# Reshaping an antibody Fv against a BolA-like protein

The starting design was an antibody Fv of 223 residues, paired with a eukaryotic BolA-like protein. Modelling could not settle how it sat on that target, so none of its contacts could be trusted. All structures and changes in binding described here were computed, and none was checked by measurement.

Target sequence: MQAAIEQKLQALSPIHLEVKDFSDGCGKKFDVFIVSDVFDGKPLLERHRMVNSALSEEISEIHALTMKTWTRPQWNSFMKN

Starting design: VH: QVQLQESGPGLVKPSETLSLTCTVSGFSSSGTSIHWVRQAPGKGLEWLGVIDGDGDTIYNTPFTSRLTISVDTSKNQFSLKLSSVTAADTAVYYCARESDTSLDHWGQGTLVTVSS VL: EIVLTQSPDFQSVTPKEKVTITCRASQSVYIMLHWYQQKPDQSPKLLIKHASTLQSGIPSRFSGSGSGTDFTLTINSLEAEDAATYYCQQGIQLSLTFGQGTKLEIK

In silico complex, binder last:
């Protein structure tokens, strides 16, 4: 499933993409860190909807999904530290 | 110029519903999120919830059973309803615009007093 | 829920001195930590976003630093107009939280 998530999230044109699998006996669990210019000017709630929409086929099988959805300026500021 | 303005009755009786409106101008309500924050007299800031232009909401956990936040994009208005109020709900209520996870513009606030 | 703990709760400060206010998060917020100033009977005003980015129109004597769990707001040479309550806020989660506030008064 991790590879399918990574492939589907390419639709958001990521500058940086990390998908971490935390799945256990309770179900499939993933953490997504995505940086993309498509998030520019968008509130956090909308960014989360954009990710969920890109994963519309996978989301029903995922027990837990957590995410960071950053813009390029946020990423650049973080990398300078 | 970005503006937000809260309005509503200043006095609400216990057990009734507190109802507030946030009127916005200088930006598109369809492309932003509005947060509601309150402050009891002499106390700190308490986040209540957020709504976007599509009407999707997230509420602070203690308020999920009493709080309703809504939007009317045709009027550029956001609304807050808090049911079953008590004296503990006496506060200044703010609406604020989100910008990259921060709140960059705030209304002037409106005081709501819950008293019999 | 991410708890933000500020220190100190209150400080009485002499003009021209350097003031440091801290904010500690119960778990990492990365750089998604913002600082607000609130003067009496006024709305909060955004000073610094993303730990260290000074907002337009804010005096350069204000600065912010930190990442992860430990953050600092610094006022390099305190002015009388800086007497206010200061709040940190995390924005890493959809559910926001604020620190309890730090009140600065002028001696």

Residues are numbered sequentially along each chain, not by an antibody convention. Each candidate was compared with the parent sequence, meaning the best design up to that point.

1. Light-chain I31F exchanged a branched side chain in CDR-L1, whose partners were unknown, for an aromatic ring. The prediction gave reason to expect weaker binding, and the replacement was dropped. The candidate had no reliable placement either, so no contact explained the loss.

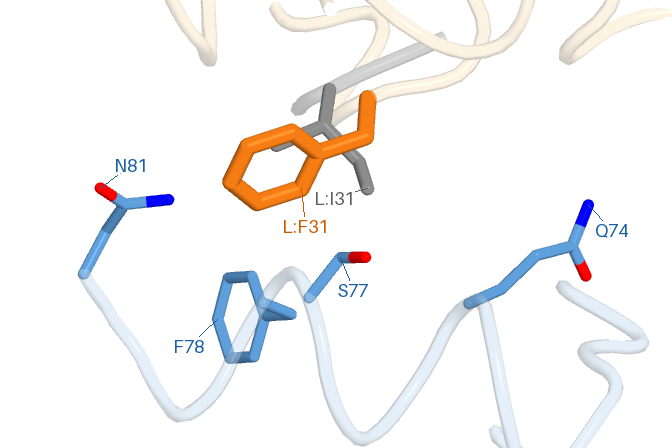
Light-chain I31F, with the old side chain in gray, the new one in orange, and target Q74, S77, F78 and N81 in blue. Only one of the repeated predictions is pictured each time, with dashes for its possible hydrogen bonds; the text goes by what most predictions agree on, which may be fewer bonds.

2. Heavy-chain D100W replaced a small acidic residue in CDR-H3, with no established contacts, by tryptophan. The computed call was worse, and D100 stayed. Tryptophan can bury a broad surface when it has something to lie against, but no dependable fit emerged here.

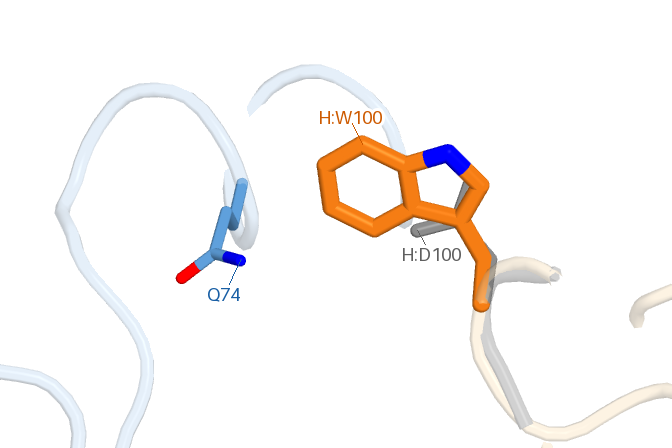
Heavy-chain D100W near target Q74, with the old binder laid onto the new pose.

3. Light-chain Y30W enlarged an aromatic residue in CDR-L1 whose neighbours on the target were unresolved. The binder carrying it was predicted to underperform the parent sequence and was set aside. Its position remained uncertain, leaving open whether the extra bulk or the missing hydroxyl mattered.

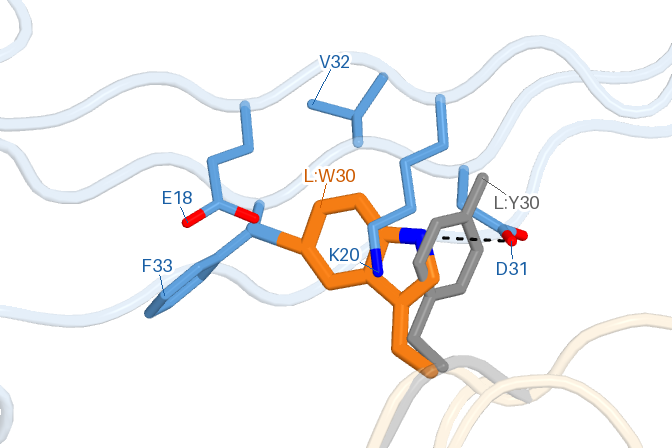
Light-chain Y30W with target E18, K20, D31, V32 and F33, the old binder overlaid on the new pose.

4. Light-chain Y30H gave the same unplaced tyrosine a smaller, more polar ring. This was modelled as unfavorable for binding, so Y30 remained. There were no trustworthy contacts to inspect, but losses with both a larger and a smaller ring suggested that aromatic character alone was not enough.

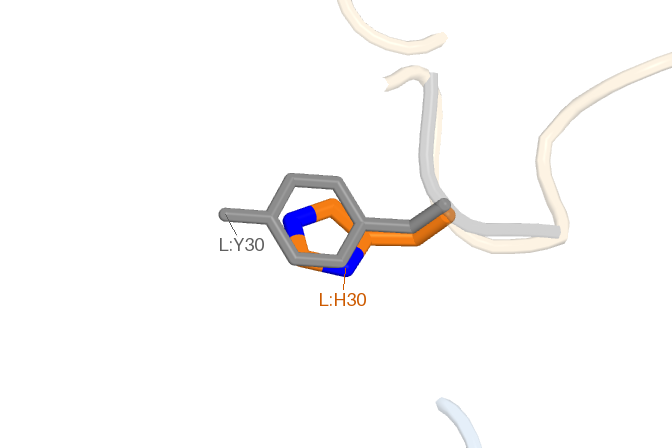
Light-chain Y30H, with the old binder laid onto the new pose and no target residue close enough to draw.

5. Heavy-chain E98T+T101K removed a negative charge from CDR-H3 and added a positive one, at positions with no known partners. Taken as a pair, the replacements were expected to bind less tightly than the parent sequence, and neither was kept. The complex stayed unresolved, and the loss could not be assigned to either change.

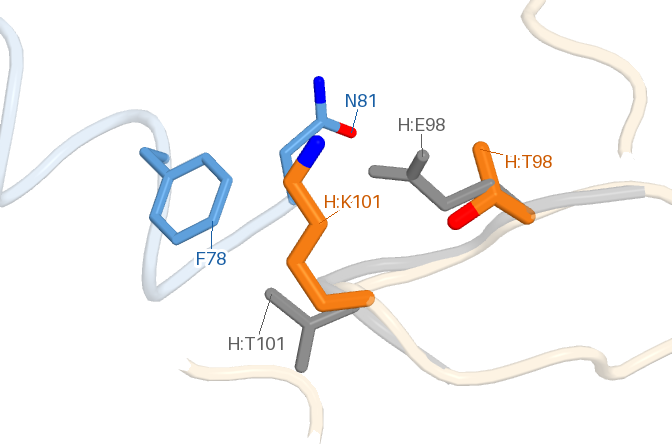
Heavy-chain E98T+T101K with target F78 and N81, the old binder overlaid on the new pose.

6. Light-chain G91D put an acidic side chain on a CDR-L3 glycine whose surroundings were uncertain. I'd call it a predicted loser for binding, and it was discarded. No firm pose appeared. Replacing glycine takes up room and restricts the backbone, but either explanation would be a guess.

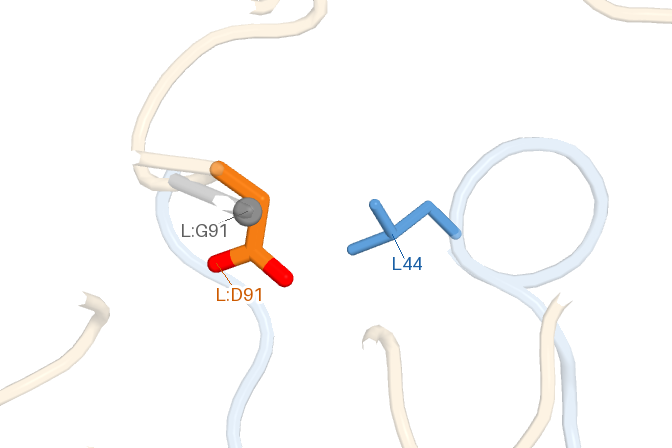
Light-chain G91D beside target L44.

7. Light-chain L94W swapped a CDR-L3 leucine, also without defined contacts, for a much larger hydrophobic residue. The calculation gave reason to expect weaker binding, so the starting design remained the parent sequence. The added surface did not settle the Fv onto the target, and the cause of the loss was unclear.

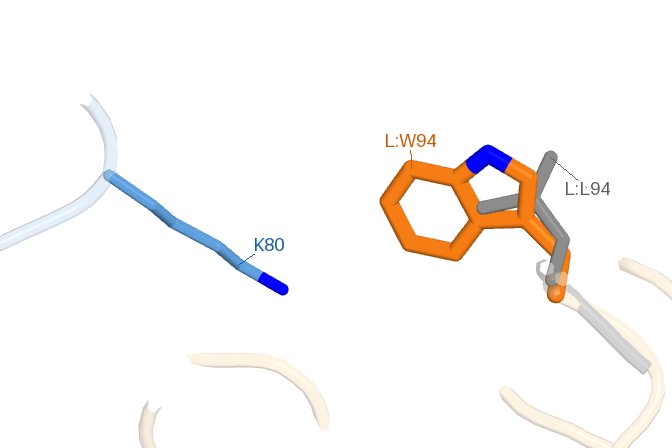
Light-chain L94W near target K80, with the old binder laid onto the new pose.

8. Light-chain H50W replaced a CDR-L2 histidine, which had no assignable partners, with tryptophan. The computed call was better, and this candidate became the parent sequence. The complex now had a well-defined pose, with light-chain W50 resting against target P73 and Q74 on a helix. The broad indole probably covered the proline ring and the glutamine side chain more fully than histidine could, giving the Fv an anchor.

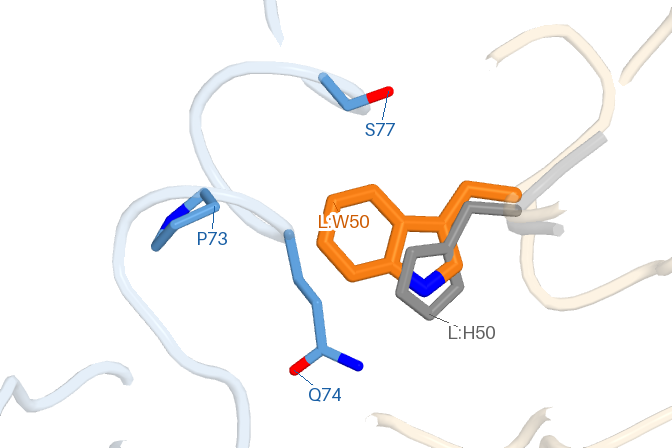
Light-chain H50W with target P73, Q74 and S77.

9. Light-chain I31W enlarged an isoleucine that, in the new parent sequence, lay against target S77 and F78. This binder was predicted to underperform by a wide margin and was rejected. The defined pose disappeared. Together with the phenylalanine result, this suggested that the helix surface suited isoleucine's compact shape better than a ring.

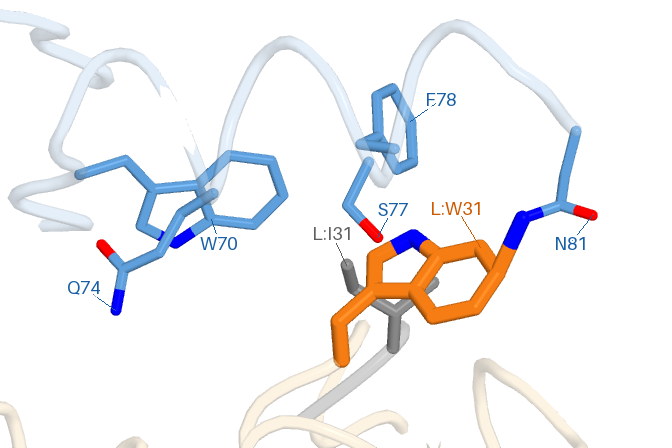
Light-chain I31W with target W70, Q74, S77, F78 and N81.

10. Light-chain Y30I removed a ring that touched target K68, W70 and F78. The replacement was computed to be unfavorable for binding and was not kept. The Fv could no longer be placed reliably. Tyrosine plausibly spanned the lysine's hydrocarbon stem and the aromatic residues in a way that isoleucine, histidine and tryptophan could not reproduce.

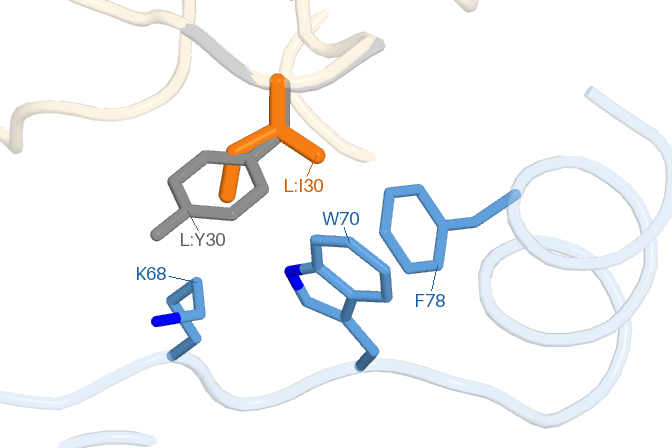
Light-chain Y30I laid onto the earlier design's pose, with target K68, W70 and F78.

11. Heavy-chain G31S added a small polar side chain to a CDR-H1 position that only grazed target G41 and P43. Taken alone, it was predicted to tighten binding, and it joined light-chain H50W in the parent sequence. Serine brushed the same residues just as lightly, so contacts did not explain the gain. It may have steadied the loop, being less flexible than glycine.

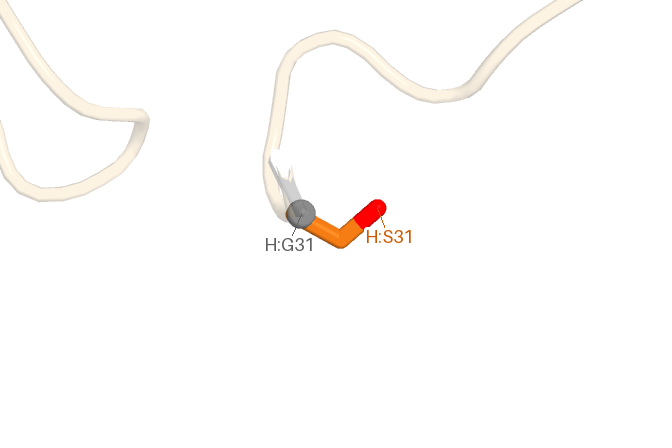
Heavy-chain G31S, with no target residue near enough to draw.

12. Heavy-chain S33I+D52F made two polar positions larger and hydrophobic. S33 in CDR-H1 had touched target P43, while D52 in CDR-H2 had leaned on target L45 and formed a salt bridge with target R49. I'd call the pair a predicted loser by a large margin, and both were dropped. No credible pose survived. Losing the charge pair or crowding the proline could each have been responsible, but this candidate did not separate them.

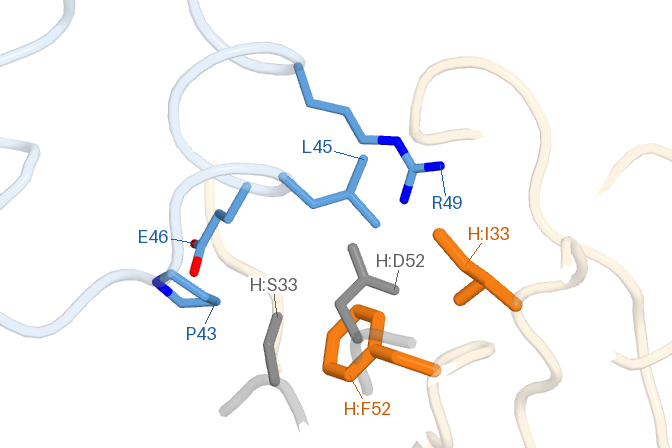
Heavy-chain S33I+D52F with target P43, L45, E46 and R49.

13. Light-chain I31L kept the size of the residue touching target S77 and F78 but moved its branch one carbon outward. The prediction gave reason to expect much weaker binding, and isoleucine stayed. The placement again became uncertain. Since leucine, phenylalanine and tryptophan are all hydrophobic and all lost ground, the position seemed to depend on isoleucine's particular shape, branched close to the backbone.

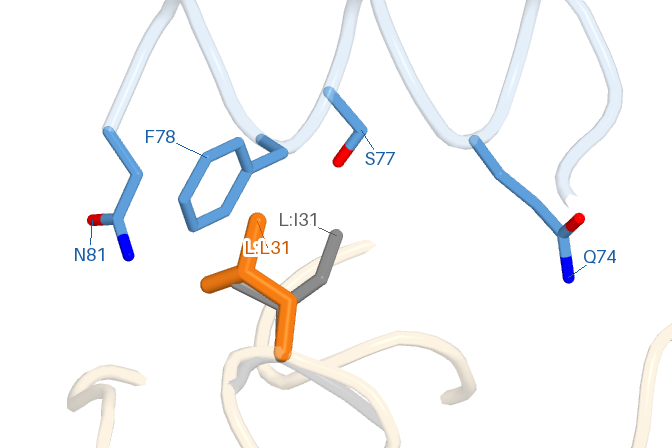
Light-chain I31L laid onto the earlier design's pose, with target Q74, S77, F78 and N81.

14. Heavy-chain D54E + light-chain I92E lengthened an acid in CDR-H2 and introduced another in CDR-L3. The aspartate had rested on target R49 and formed a salt bridge with it, and the isoleucine had lain against target K68. The computed call was better, and both were carried forward. Heavy-chain E54 still touched target R49 but lost the salt bridge, light-chain E92 only skimmed target L44 and K68, and heavy-chain I58 gained contact with target L45. A small shift in seating, or a general attraction between glutamate and the nearby lysine, might have helped, though neither replacement could be credited alone.

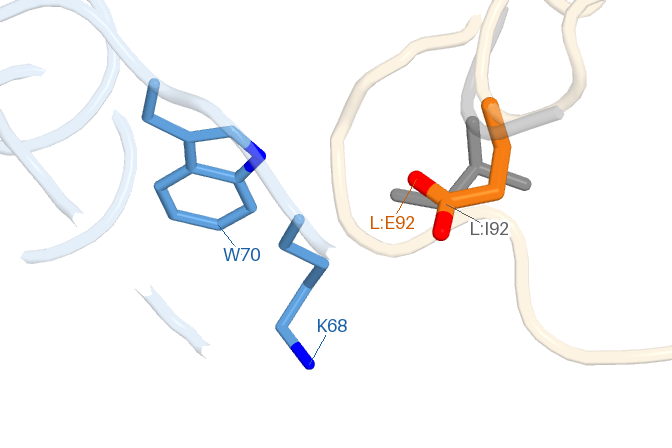
Light-chain I92E with target K68 and W70.

15. Heavy-chain S33A removed the hydroxyl from the serine lying against target P43. The binder carrying it outperformed the parent sequence in predicted binding and took its place. Alanine kept the same contact. A methyl group likely suited the nonpolar proline ring better than a hydroxyl, which is costly to bury without a partner, and it added none of the bulk that isoleucine had brought.

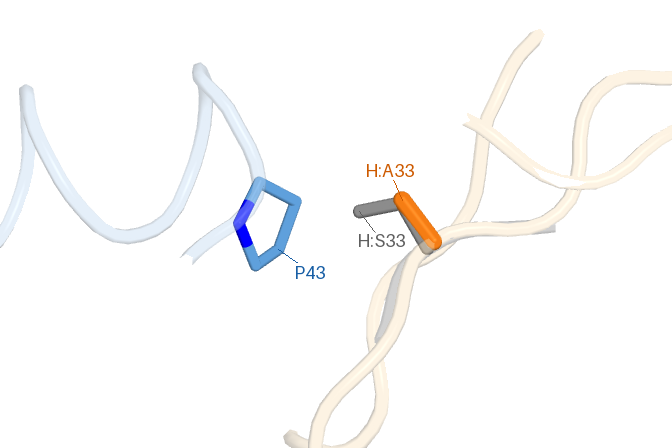
Heavy-chain S33A beside target P43.

16. Light-chain S95Y placed a large ring at a CDR-L3 position that had no consistent contact with the target. It was modelled as roughly neutral for binding, and the parent sequence was retained. The tyrosine found no lasting partner either, which probably explained the small effect. Elsewhere, heavy-chain D52 lost its contact with target L45 at no evident net cost.

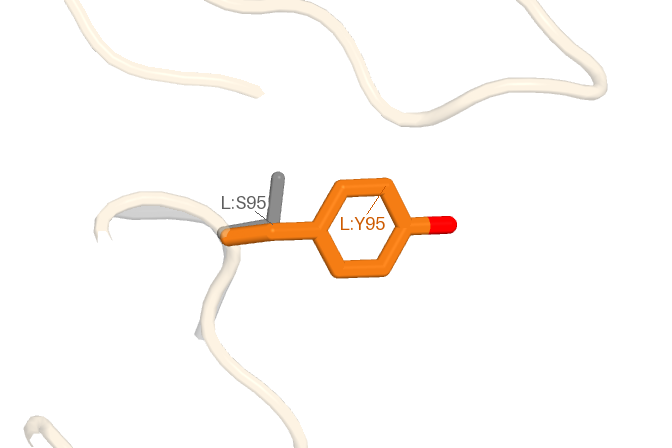
Light-chain S95Y, with no target residue close enough to draw.

The best design overall was candidate 15, which carried heavy-chain G31S+S33A+D54E and light-chain H50W+I92E. It was predicted to bind far better than the starting design, with a confidently modelled interface.

Final design: VH: QVQLQESGPGLVKPSETLSLTCTVSGFSSSSTAIHWVRQAPGKGLEWLGVIDGEGDTIYNTPFTSRLTISVDTSKNQFSLKLSSVTAADTAVYYCARESDTSLDHWGQGTLVTVSS VL: EIVLTQSPDFQSVTPKEKVTITCRASQSVYIMLHWYQQKPDQSPKLLIKWASTLQSGIPSRFSGSGSGTDFTLTINSLEAEDAATYYCQQGEQLSLTFGQGTKLEIK

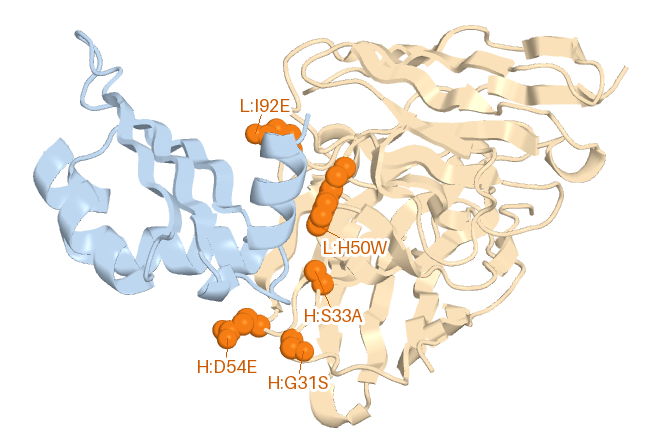
The whole final complex, with the target in pale blue, the binder in pale orange and the side chains that differ from the start as orange spheres.

The predictions favored a binder that covered two patches of this target. The light chain took the one built around target W70 and the helix from P73 to F78. Light-chain W50 supplied a broad ring against target P73, Q74 and S77, and its arrival first gave the complex a defined pose. Light-chain Y30 met target K68, W70 and F78, light-chain I31 met target S77 and F78, and light-chain M32, which was never varied, met target W70 and Q74. Tyrosine at light-chain 30 and isoleucine at light-chain 31 were preferred over every alternative tried.

The other patch, from target P43 to R49, was matched by modest hydrophobic side chains and acids. Heavy-chain A33 offered a small nonpolar surface to target P43, while heavy-chain E98 touched that proline and hydrogen-bonded to the backbone of target L44. Heavy-chain I58 covered target L45, and light-chain L94 lay against target L44, L45 and H48. Heavy-chain D52 and D56 also touched target L45 and formed salt bridges with target R49, with heavy-chain E54 alongside. At the rim, the predictions favored serine at heavy-chain 31 and accepted glutamate at light-chain 92 as part of a pair.

The changes to avoid, on these predictions, were reshaping light-chain Y30 or I31, putting aspartate at light-chain G91, and putting tryptophan at light-chain L94 or heavy-chain D100. Removing the acids at heavy-chain D52 and E98 also looked risky, although each was changed only together with another residue. Added bulk was favored at light-chain 50, where a ring had a surface to lie on, but elsewhere this target appeared to reward matching shape and charge more than size.